Reshaping a two-helix minibinder for a PTS EIIA domain

The starting design is a 64-residue minibinder, modelled with both of its helices lying against a PTS EIIA type-2 domain-containing protein from Acidobacteriota.

Target: MKIQTLIKSDHVYLSLQASDRAEALKIVSELTAPAVKLSAEVVEQGLLEREALGSTAIGGGFAIPHCKLRGLNEIAVTLARFRTPVTFGSPEGEGVRFLFVVLSPPDQPALHLQVLSQIARTLKDDVIRHRLLEVEDPVELIEIVKRAADGENL

Starting binder: MSESEREKRKRRFNMRLLRFLIQEAIEYIEEMEEESDEEEEEDEEEFEEVLEILRKAIALFLKA

A model of the two together, with the target as the first chain:
Amino acid sequence: MKIQTLIKSDHVYLSLQASDRAEALKIVSELTAPAVKLSAEVVEQGLLEREALGSTAIGGGFAIPHCKLRGLNEIAVTLARFRTPVTFGSPEGEGVRFLFVVLSPPDQPALHLQVLSQIARTLKDDVIRHRLLEVEDPVELIEIVKRAADGENL
Amino acid sequence: MSESEREKRKRRFNMRLLRFLIQEAIEYIEEMEEESDEEEEEDEEEFEEVLEILRKAIALFLKA
């Protein structure tokens, strides 16, 4: 499955504000919960429990919060950008502004890993990373991710 | 910054991305080791899929 079929324009949020990691995860949980038909508290707990095992921050201002949730039937991907950096436990202590949030059914681990791999492919290119932090149009942002994840057309 | 230093930073970042994927794949493997006999055939197909994802990631992130 290609990540571009999972990212919809109403799941992209570009002007969020949070003071810390816990608030950031609560906000994205509240934003994603209606689309996955789970309570925000269930989503938030799943993300917090996964993050407690080790930060999902990878550097460059990015993190990939993710978890497996019972009751979920398909993978959900949400893109969330914050106006100011949020402390997330990044490798060099830098703040995080951009989240790829991945919620997965517990019975599809290969698909879960495939989506995470496509996100990592997107983030490999430093030009793409800078554009993701600067682009103002959600439609343009989605196109950047789709092209970068494809690899063959870049 | 020199070209050599830029390439070192790019490589270091790519290694973090690869490490991230490997750690997630290890979690998957540990879950598979605990499954029942009835699920073995479906697990084998999915395991091969995970292996292919890892092969592609290694090739992508470590090639010059």

The binder's first helix sets Phe13, Leu17, Phe20 and Leu21 against a largely nonpolar surface that includes the target's Ile58, Ile64, Leu116 and Ala120, with salt bridges around it. The second helix follows the target from Pro109 to Lys124. All structures here, and all verdicts on whether binding rises, falls or holds, are computed rather than measured. Each mutant is built on the best design so far, called the reference, and compared with it.

1. Does F13L/E24D/A25Q/E49R make a better or a worse binder? The binder's Phe13 rests on the target's Ile58, Gly59 and Arg129, and its Glu24 bonds with the target's Arg50 and His66. Binder Ala25 grazes target Leu113, and binder Glu49 meets target Ala110. The prediction is a far worse binder. No reliable bound arrangement emerges, so there are no new contacts to explain the loss.

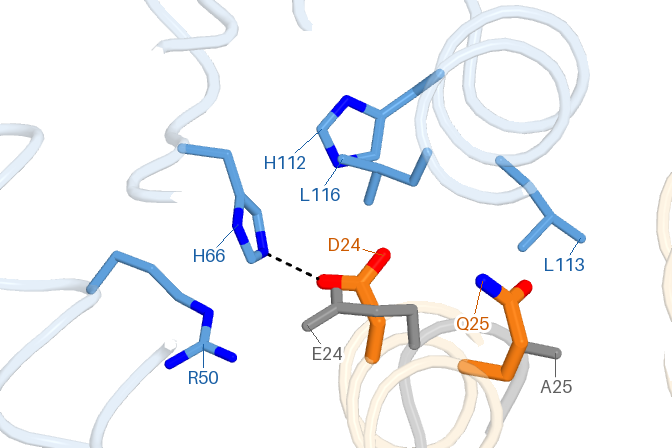
E24D and A25Q near the target's Arg50, His66 and Leu113, with old side chains in gray, new ones in orange and target residues in blue. Each close-up shows one of several predicted models, with close polar atoms joined by dashes; the text follows the consensus of the predictions, so the two can differ.

2. Is binding up, down or flat after F61E, which replaces a ring lying against the target's Ala120 and Lys124? Down, by prediction. The glutamate only brushes Lys124, and the binder's Phe20 loses touch with target Leu116. A charged group is probably a poor substitute for nonpolar cover here, even beside a lysine.

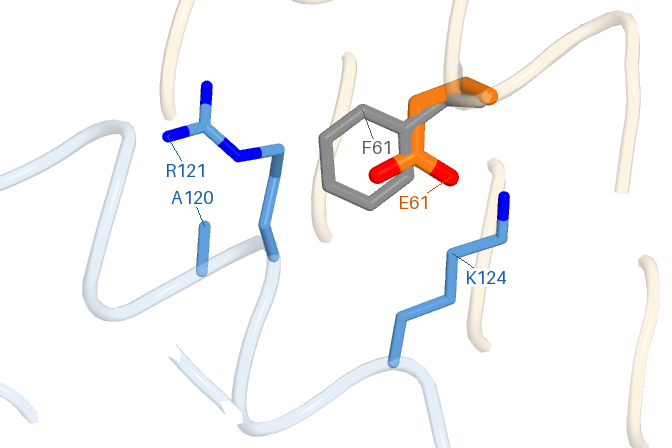
F61E beside the target's Ala120, Arg121 and Lys124.

3. Does F13E/N14D/E31Q hurt? Besides Phe13 on its patch, this changes the binder's Asn14, which touches target Lys124, and Glu31, which pairs with target Lys68. Yes, predicted binding falls. Glu13 and Asp14 form salt bridges to the target's Arg129 and Lys124, and Gln31 hydrogen-bonds to Lys68. But Glu13 leaves the target's Ile58 and Gly59 and sits near its Asp126, so lost packing and repulsion may outweigh the new pairs.

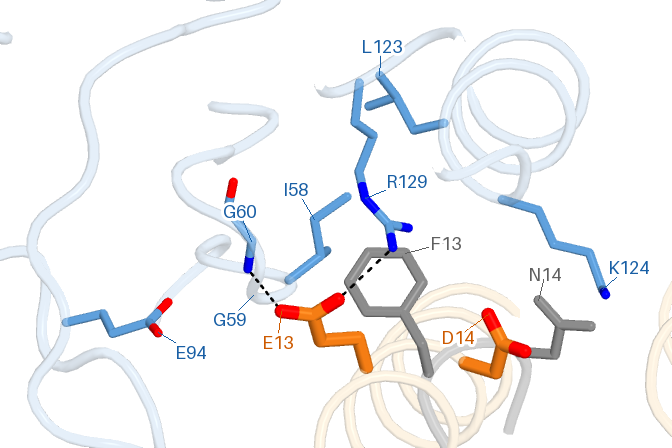
F13E and N14D near the target's Ile58, Gly59, Lys124 and Arg129.

4. What does F13V/A25I/E46Q do to binding? Phe13 and Ala25 start as before, while the binder's Glu46 touches target Pro109 and hydrogen-bonds to the backbone of target Ala110. Computed binding is about the same. Val13 keeps the target's Gly59 and Arg129, Ile25 settles against its Leu113, and Gln46 makes no lasting contact. Gains and losses may cancel.

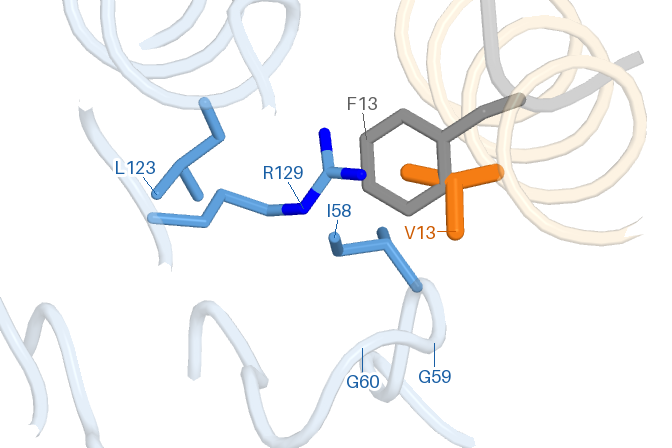
F13V among the target's Ile58, Gly59 and Arg129.

5. How does R12H, which replaces an arginine paired with the target's Glu92, fare against the reference? About equally, in the prediction. His12 has no stable partner, while the binder's Arg16 picks up a salt bridge to target Glu94. Either the original pair is worth little or the new one compensates.

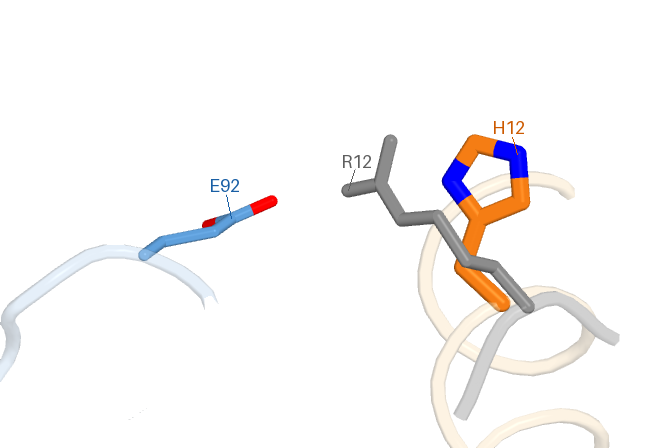
R12H near the target's Glu92.

6. The binder's Leu60 lies against the target's Arg121 and Lys124, so is L60Y better or worse? Better, by prediction, and it becomes the reference. Tyr60 keeps both neighbours, hydrogen-bonds to Lys124 through the backbone, and reaches target Glu152 with packing and another hydrogen bond. A ring with a polar tip seems well suited to these long, charged side chains.

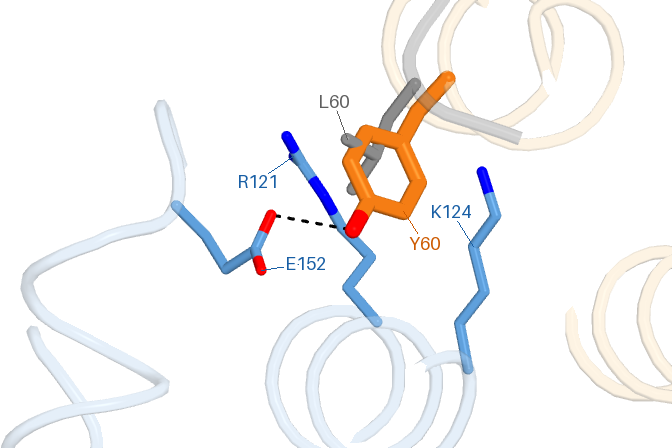
L60Y with the target's Arg121, Lys124 and Glu152.

7. Up, down or flat after E27A/Y28R/E46R? The binder's Glu27 skims target Arg50, its Tyr28 leans on target Pro109, and its Glu46 holds the target's Pro109 and Ala110. Predicted binding is flat. Ala27 and Arg46 do not engage, but Arg28 meets the target's Pro109 and His112. The binder's Ala25 and Met32 also gain contacts, perhaps offsetting the losses.

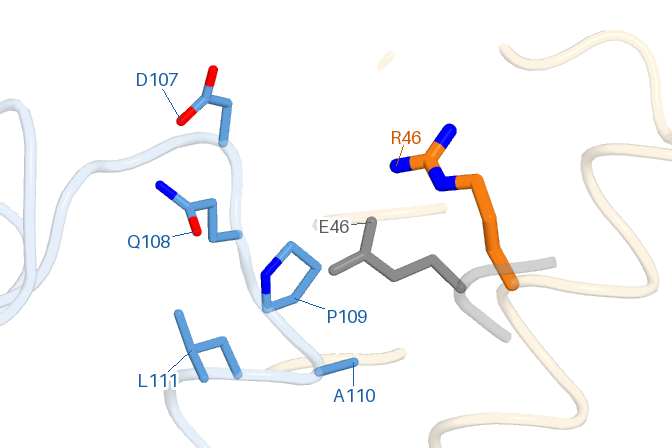
E46R beside the target's Pro109 and Ala110.

8. Does K10Q, at a binder lysine with no regular target partner, hurt? No, it is predicted to help, and it joins Tyr60 in the reference. Gln10 hydrogen-bonds to the backbone of target Lys124. That bond is a likely reason, and removing a positive charge near the target's Lys124 and Arg129 may also contribute.

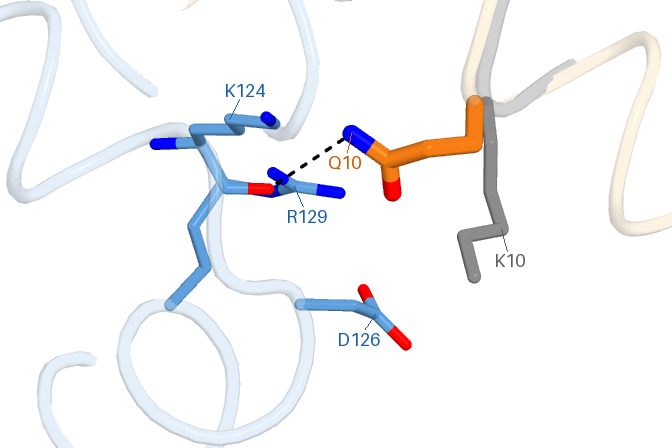
K10Q near the target's Lys124, Asp126 and Arg129.

9. What follows from R12K/V50T/F61W? The binder's Arg12 pairs with target Glu92, its Val50 touches the target's Ala110 and Leu113, and its Phe61 covers the target's Ala120, Arg121 and Lys124. Predicted binding is greatly reduced. Lys12 and Trp61 keep the same partners, but Thr50 loses Ala110, and the binder's Leu21, Glu46 and Glu49 shed contacts. A polar threonine or a bulkier ring may unsettle the fit.

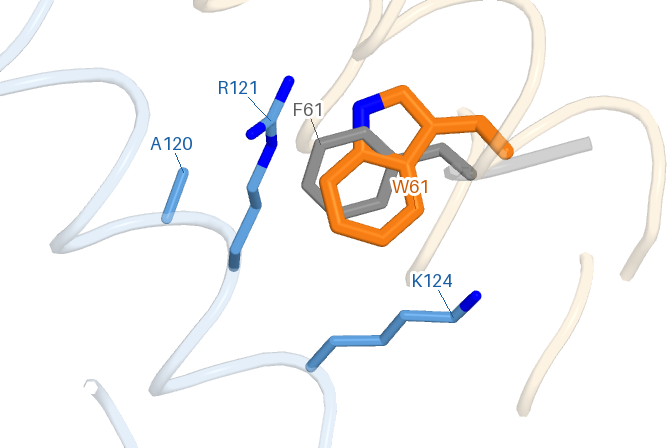
F61W against the target's Ala120, Arg121 and Lys124.

10. How does E46Q fare alone, replacing the glutamate at the target's Pro109 and Ala110? It is predicted to do about equally well. Gln46 keeps both the Pro109 contact and the hydrogen bond to the Ala110 backbone, which suggests that neither needs a negative charge.

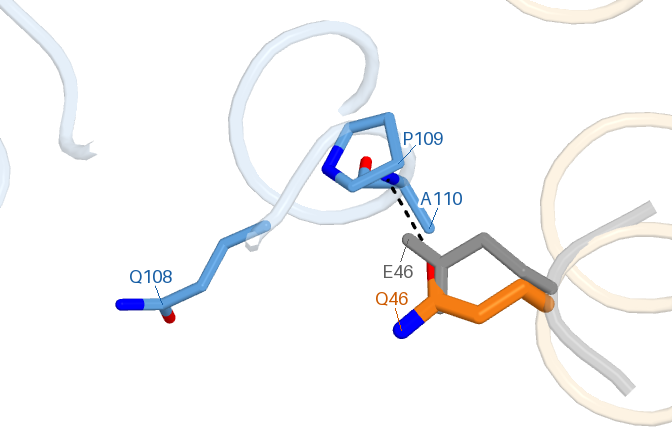
E46Q beside the target's Gln108, Pro109 and Ala110.

11. Is R12K alone, at the salt bridge to target Glu92, better or worse? Neither; predicted binding stays comparable. Lysine preserves the bridge. This points to V50T, F61W or their combination as the trouble in mutant 9.

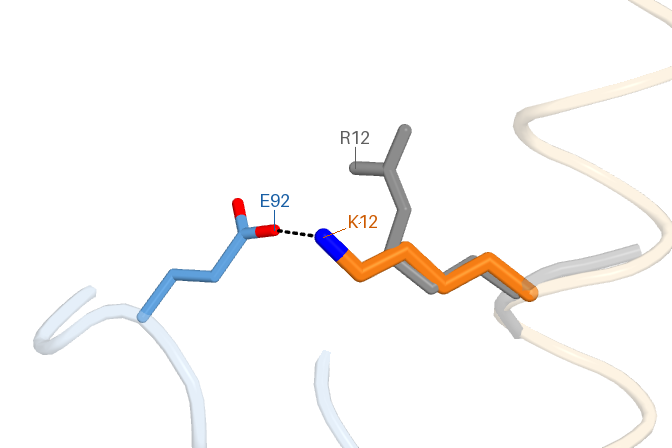
R12K facing the target's Glu92.

12. Where does binding go after Q10E, which changes the glutamine bonded to the backbone of target Lys124? Down, in the model. Glu10 pairs with target Arg129 but lies against the like-charged target Asp126. Its own bond to Lys124 disappears, as does that of binder Tyr60. A neutral amide, which can donate a hydrogen bond, seems to suit this mixed-charge spot better.

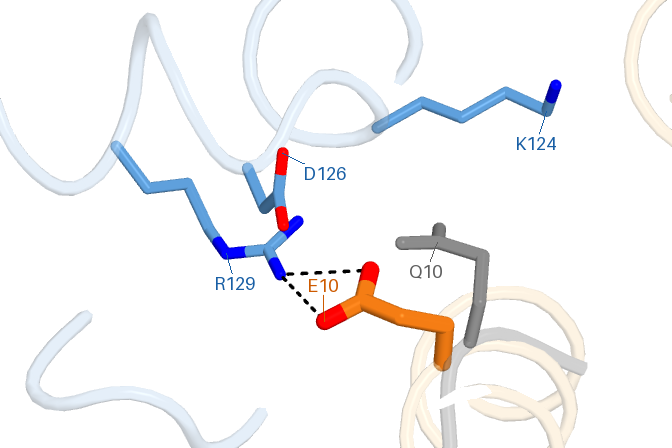
Q10E near the target's Lys124, Asp126 and Arg129.

13. Does Y60N hurt, given that the tyrosine spans the target's Arg121, Lys124 and Glu152? Yes, it is predicted to. Asn60 retains only the backbone hydrogen bond with Lys124. The tyrosine's advantage therefore probably comes from its size and reach.

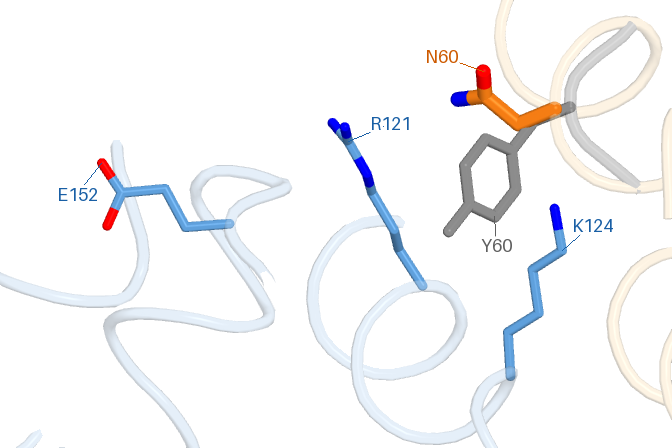
Y60N with the target's Arg121, Lys124 and Glu152.

14. What is the effect of Y28S/E46Q/A59V? The binder's Tyr28 and Glu46 both touch target Pro109, while its Ala59 makes no lasting contact. Predicted binding is enhanced, and all three are carried forward. Ser28 is only lightly engaged, Gln46 keeps the glutamate's contacts, and Val59 stays off the target. The binder's Ala25, Glu31 and Met32 gain packing, although its Tyr60 loses target Glu152. E46Q was neutral alone, so perhaps the smaller residue 28 lets the helix settle, but no mutant isolates it.

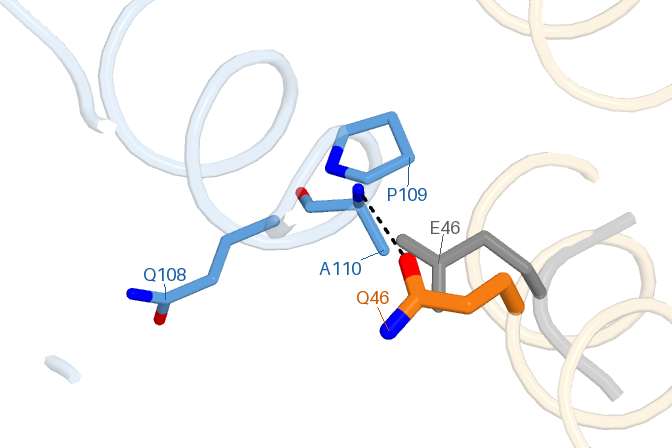
E46Q in this mutant, beside the target's Pro109 and Ala110.

15. How does R12A/F20W/E24P/E31V compare with the reference? The binder's Arg12 is currently unpaired, and its Phe20 nestles among the target's Ile58, Ile64, His66 and Leu116. Its Glu24 and Glu31 pair with the target's Arg50 and Lys68. It fares far worse, by prediction. Trp20 adds target Thr56, Val31 shifts to target Pro109, Ala12 stays unengaged, and both salt bridges go. Pro24 may distort the helix, and tryptophan may crowd the site.

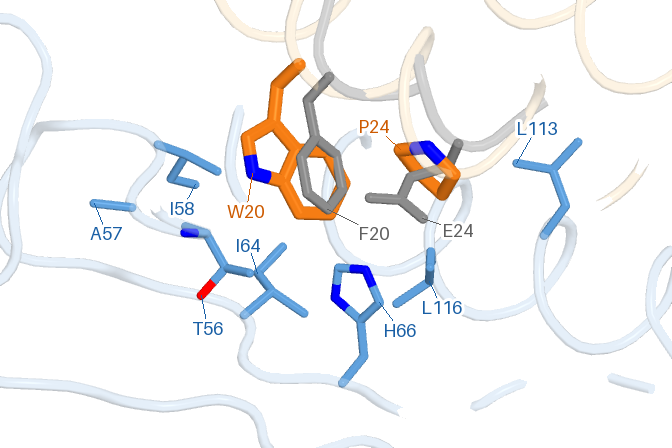
F20W and E24P near the target's Thr56, Ile58, His66 and Leu116.

16. Better or worse with E31Y, which replaces the partner of target Lys68? Neither, as computed. Tyr31 lies against target Pro106, and the binder's Gln46 gains a hydrogen bond to the backbone of target Asp107. The salt bridge appears replaceable.

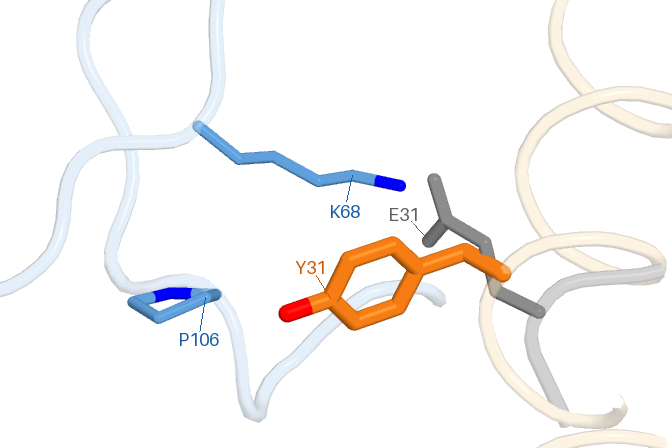
E31Y near the target's Lys68 and Pro106.

17. Up, down or flat after S2T/R16I/E24A/V50I? The binder's Ser2 is off the interface, and its Arg16 engages the target's Ile58, Pro91 and Glu92. Its Glu24 bonds with the target's Arg50 and His66, and its Val50 meets the target's Ala110 and Leu113. Predicted binding is up, and this becomes the reference. Thr2 stays free and Ala24 makes only glancing contact. Ile16 rests on Ile58 and Pro91, Ile50 adds target Pro109, and the binder's Phe13, Phe20 and Leu54 gain neighbours. Closer nonpolar packing plausibly outweighs the lost salt bridges, though the credit belongs to the set.

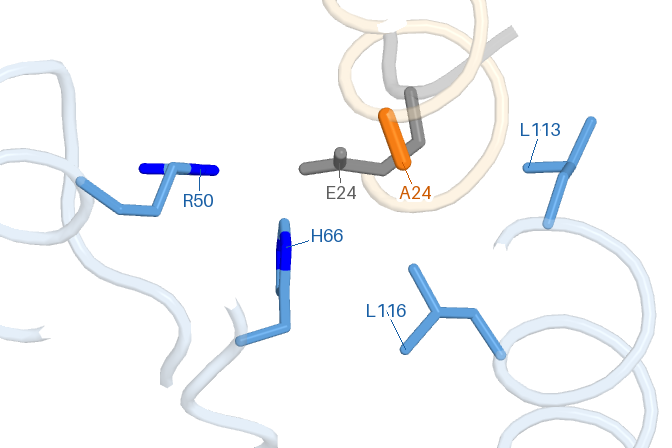
E24A near the target's Arg50, His66, Leu113 and Leu116.

18. Does Q10Y/R12Y/E27Q/S28F hurt? In the reference, these binder positions bond with the target's Lys124 backbone, Glu92, Arg50 and Lys68, respectively. No, predicted binding is essentially unchanged. Tyr10 still bonds to Lys124, Tyr12 grazes Glu92, and Gln27 moves to target Leu53. Phe28 fits among the target's His66, Pro109, His112, Leu113 and Leu116, possibly making up for the lost salt bridges.

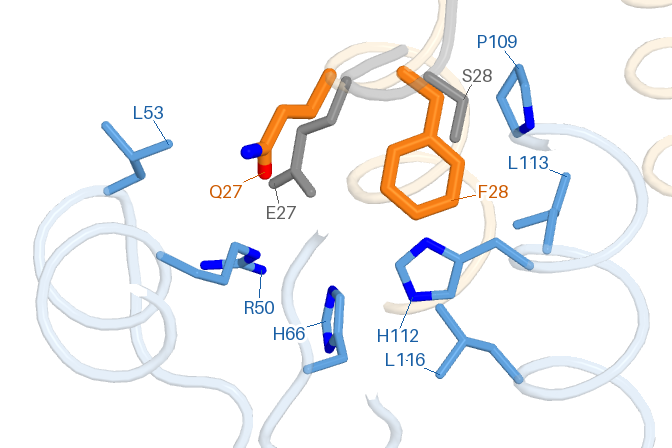
S28F and E27Q near the target's Arg50, Leu53, His66 and His112.

19. What does R9N/Q10W/F20M/E31F mean for binding? The binder's Arg9 is unengaged, its Gln10 and Glu31 bond with the target's Lys124 and Lys68, and its Phe20 fills the site around target Ile64. Predicted binding drops sharply. Asn9 stays free, Trp10 hardly reaches Lys124, and Phe31 touches Lys68 and target Pro106. Met20 keeps only Ile64, making the lost ring a leading suspect, along with the missing Gln10 bond.

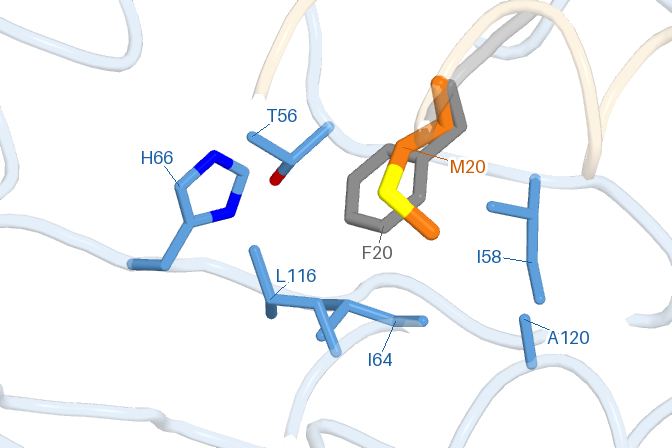
F20M among the target's Thr56, Ile58, Ile64, His66 and Leu116.

The best design is mutant 17, which carries S2T/K10Q/R16I/E24A/Y28S/E46Q/V50I/A59V/L60Y. It has a confidently modelled interface and is predicted to bind far better than the start.

Final binder: MTESEREKRQRRFNMILLRFLIQAAIESIEEMEEESDEEEEEDEEQFEEILEILRKAIVYFLKA

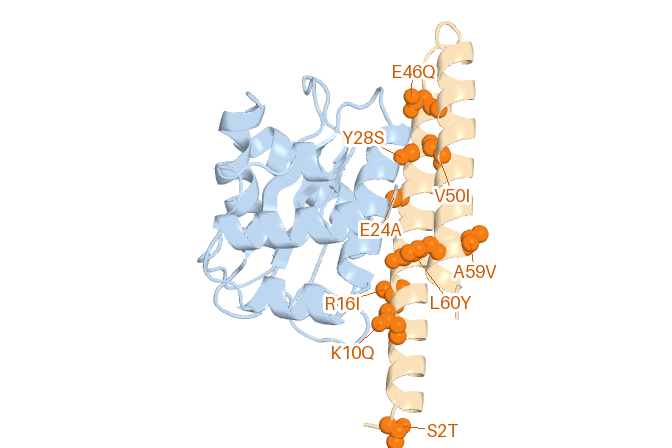
The final complex, with the target in pale blue, the binder in pale orange and side chains that differ from the start as orange spheres.

The predictions favor a nonpolar core of binder Phe13, Leu17, Phe20 and Leu21 over the target's Ile58, Ile64, Leu116 and Ala120, with Phe61 beside it. Isoleucines at binder positions 16 and 50 and alanine at 24 do well as part of a set. The clearest single gains are at the binder's edges: a neutral glutamine at 10 for the target's Lys124 backbone, and a tyrosine at 60 for its Arg121, Lys124 and Glu152. Binder positions 12, 31 and 46 accept the substitutes tested singly, and their charges seem dispensable.

The predictions argue against acids at binder positions 10 and 61 and a short polar residue at 60. Less certainly, because these came in groups, they disfavor glutamate at 13, replacing Phe20, aspartate or proline at 24, and pairing threonine at 50 with tryptophan at 61. Overall, they favor close packing and well-placed neutral hydrogen bonds over extra salt bridges.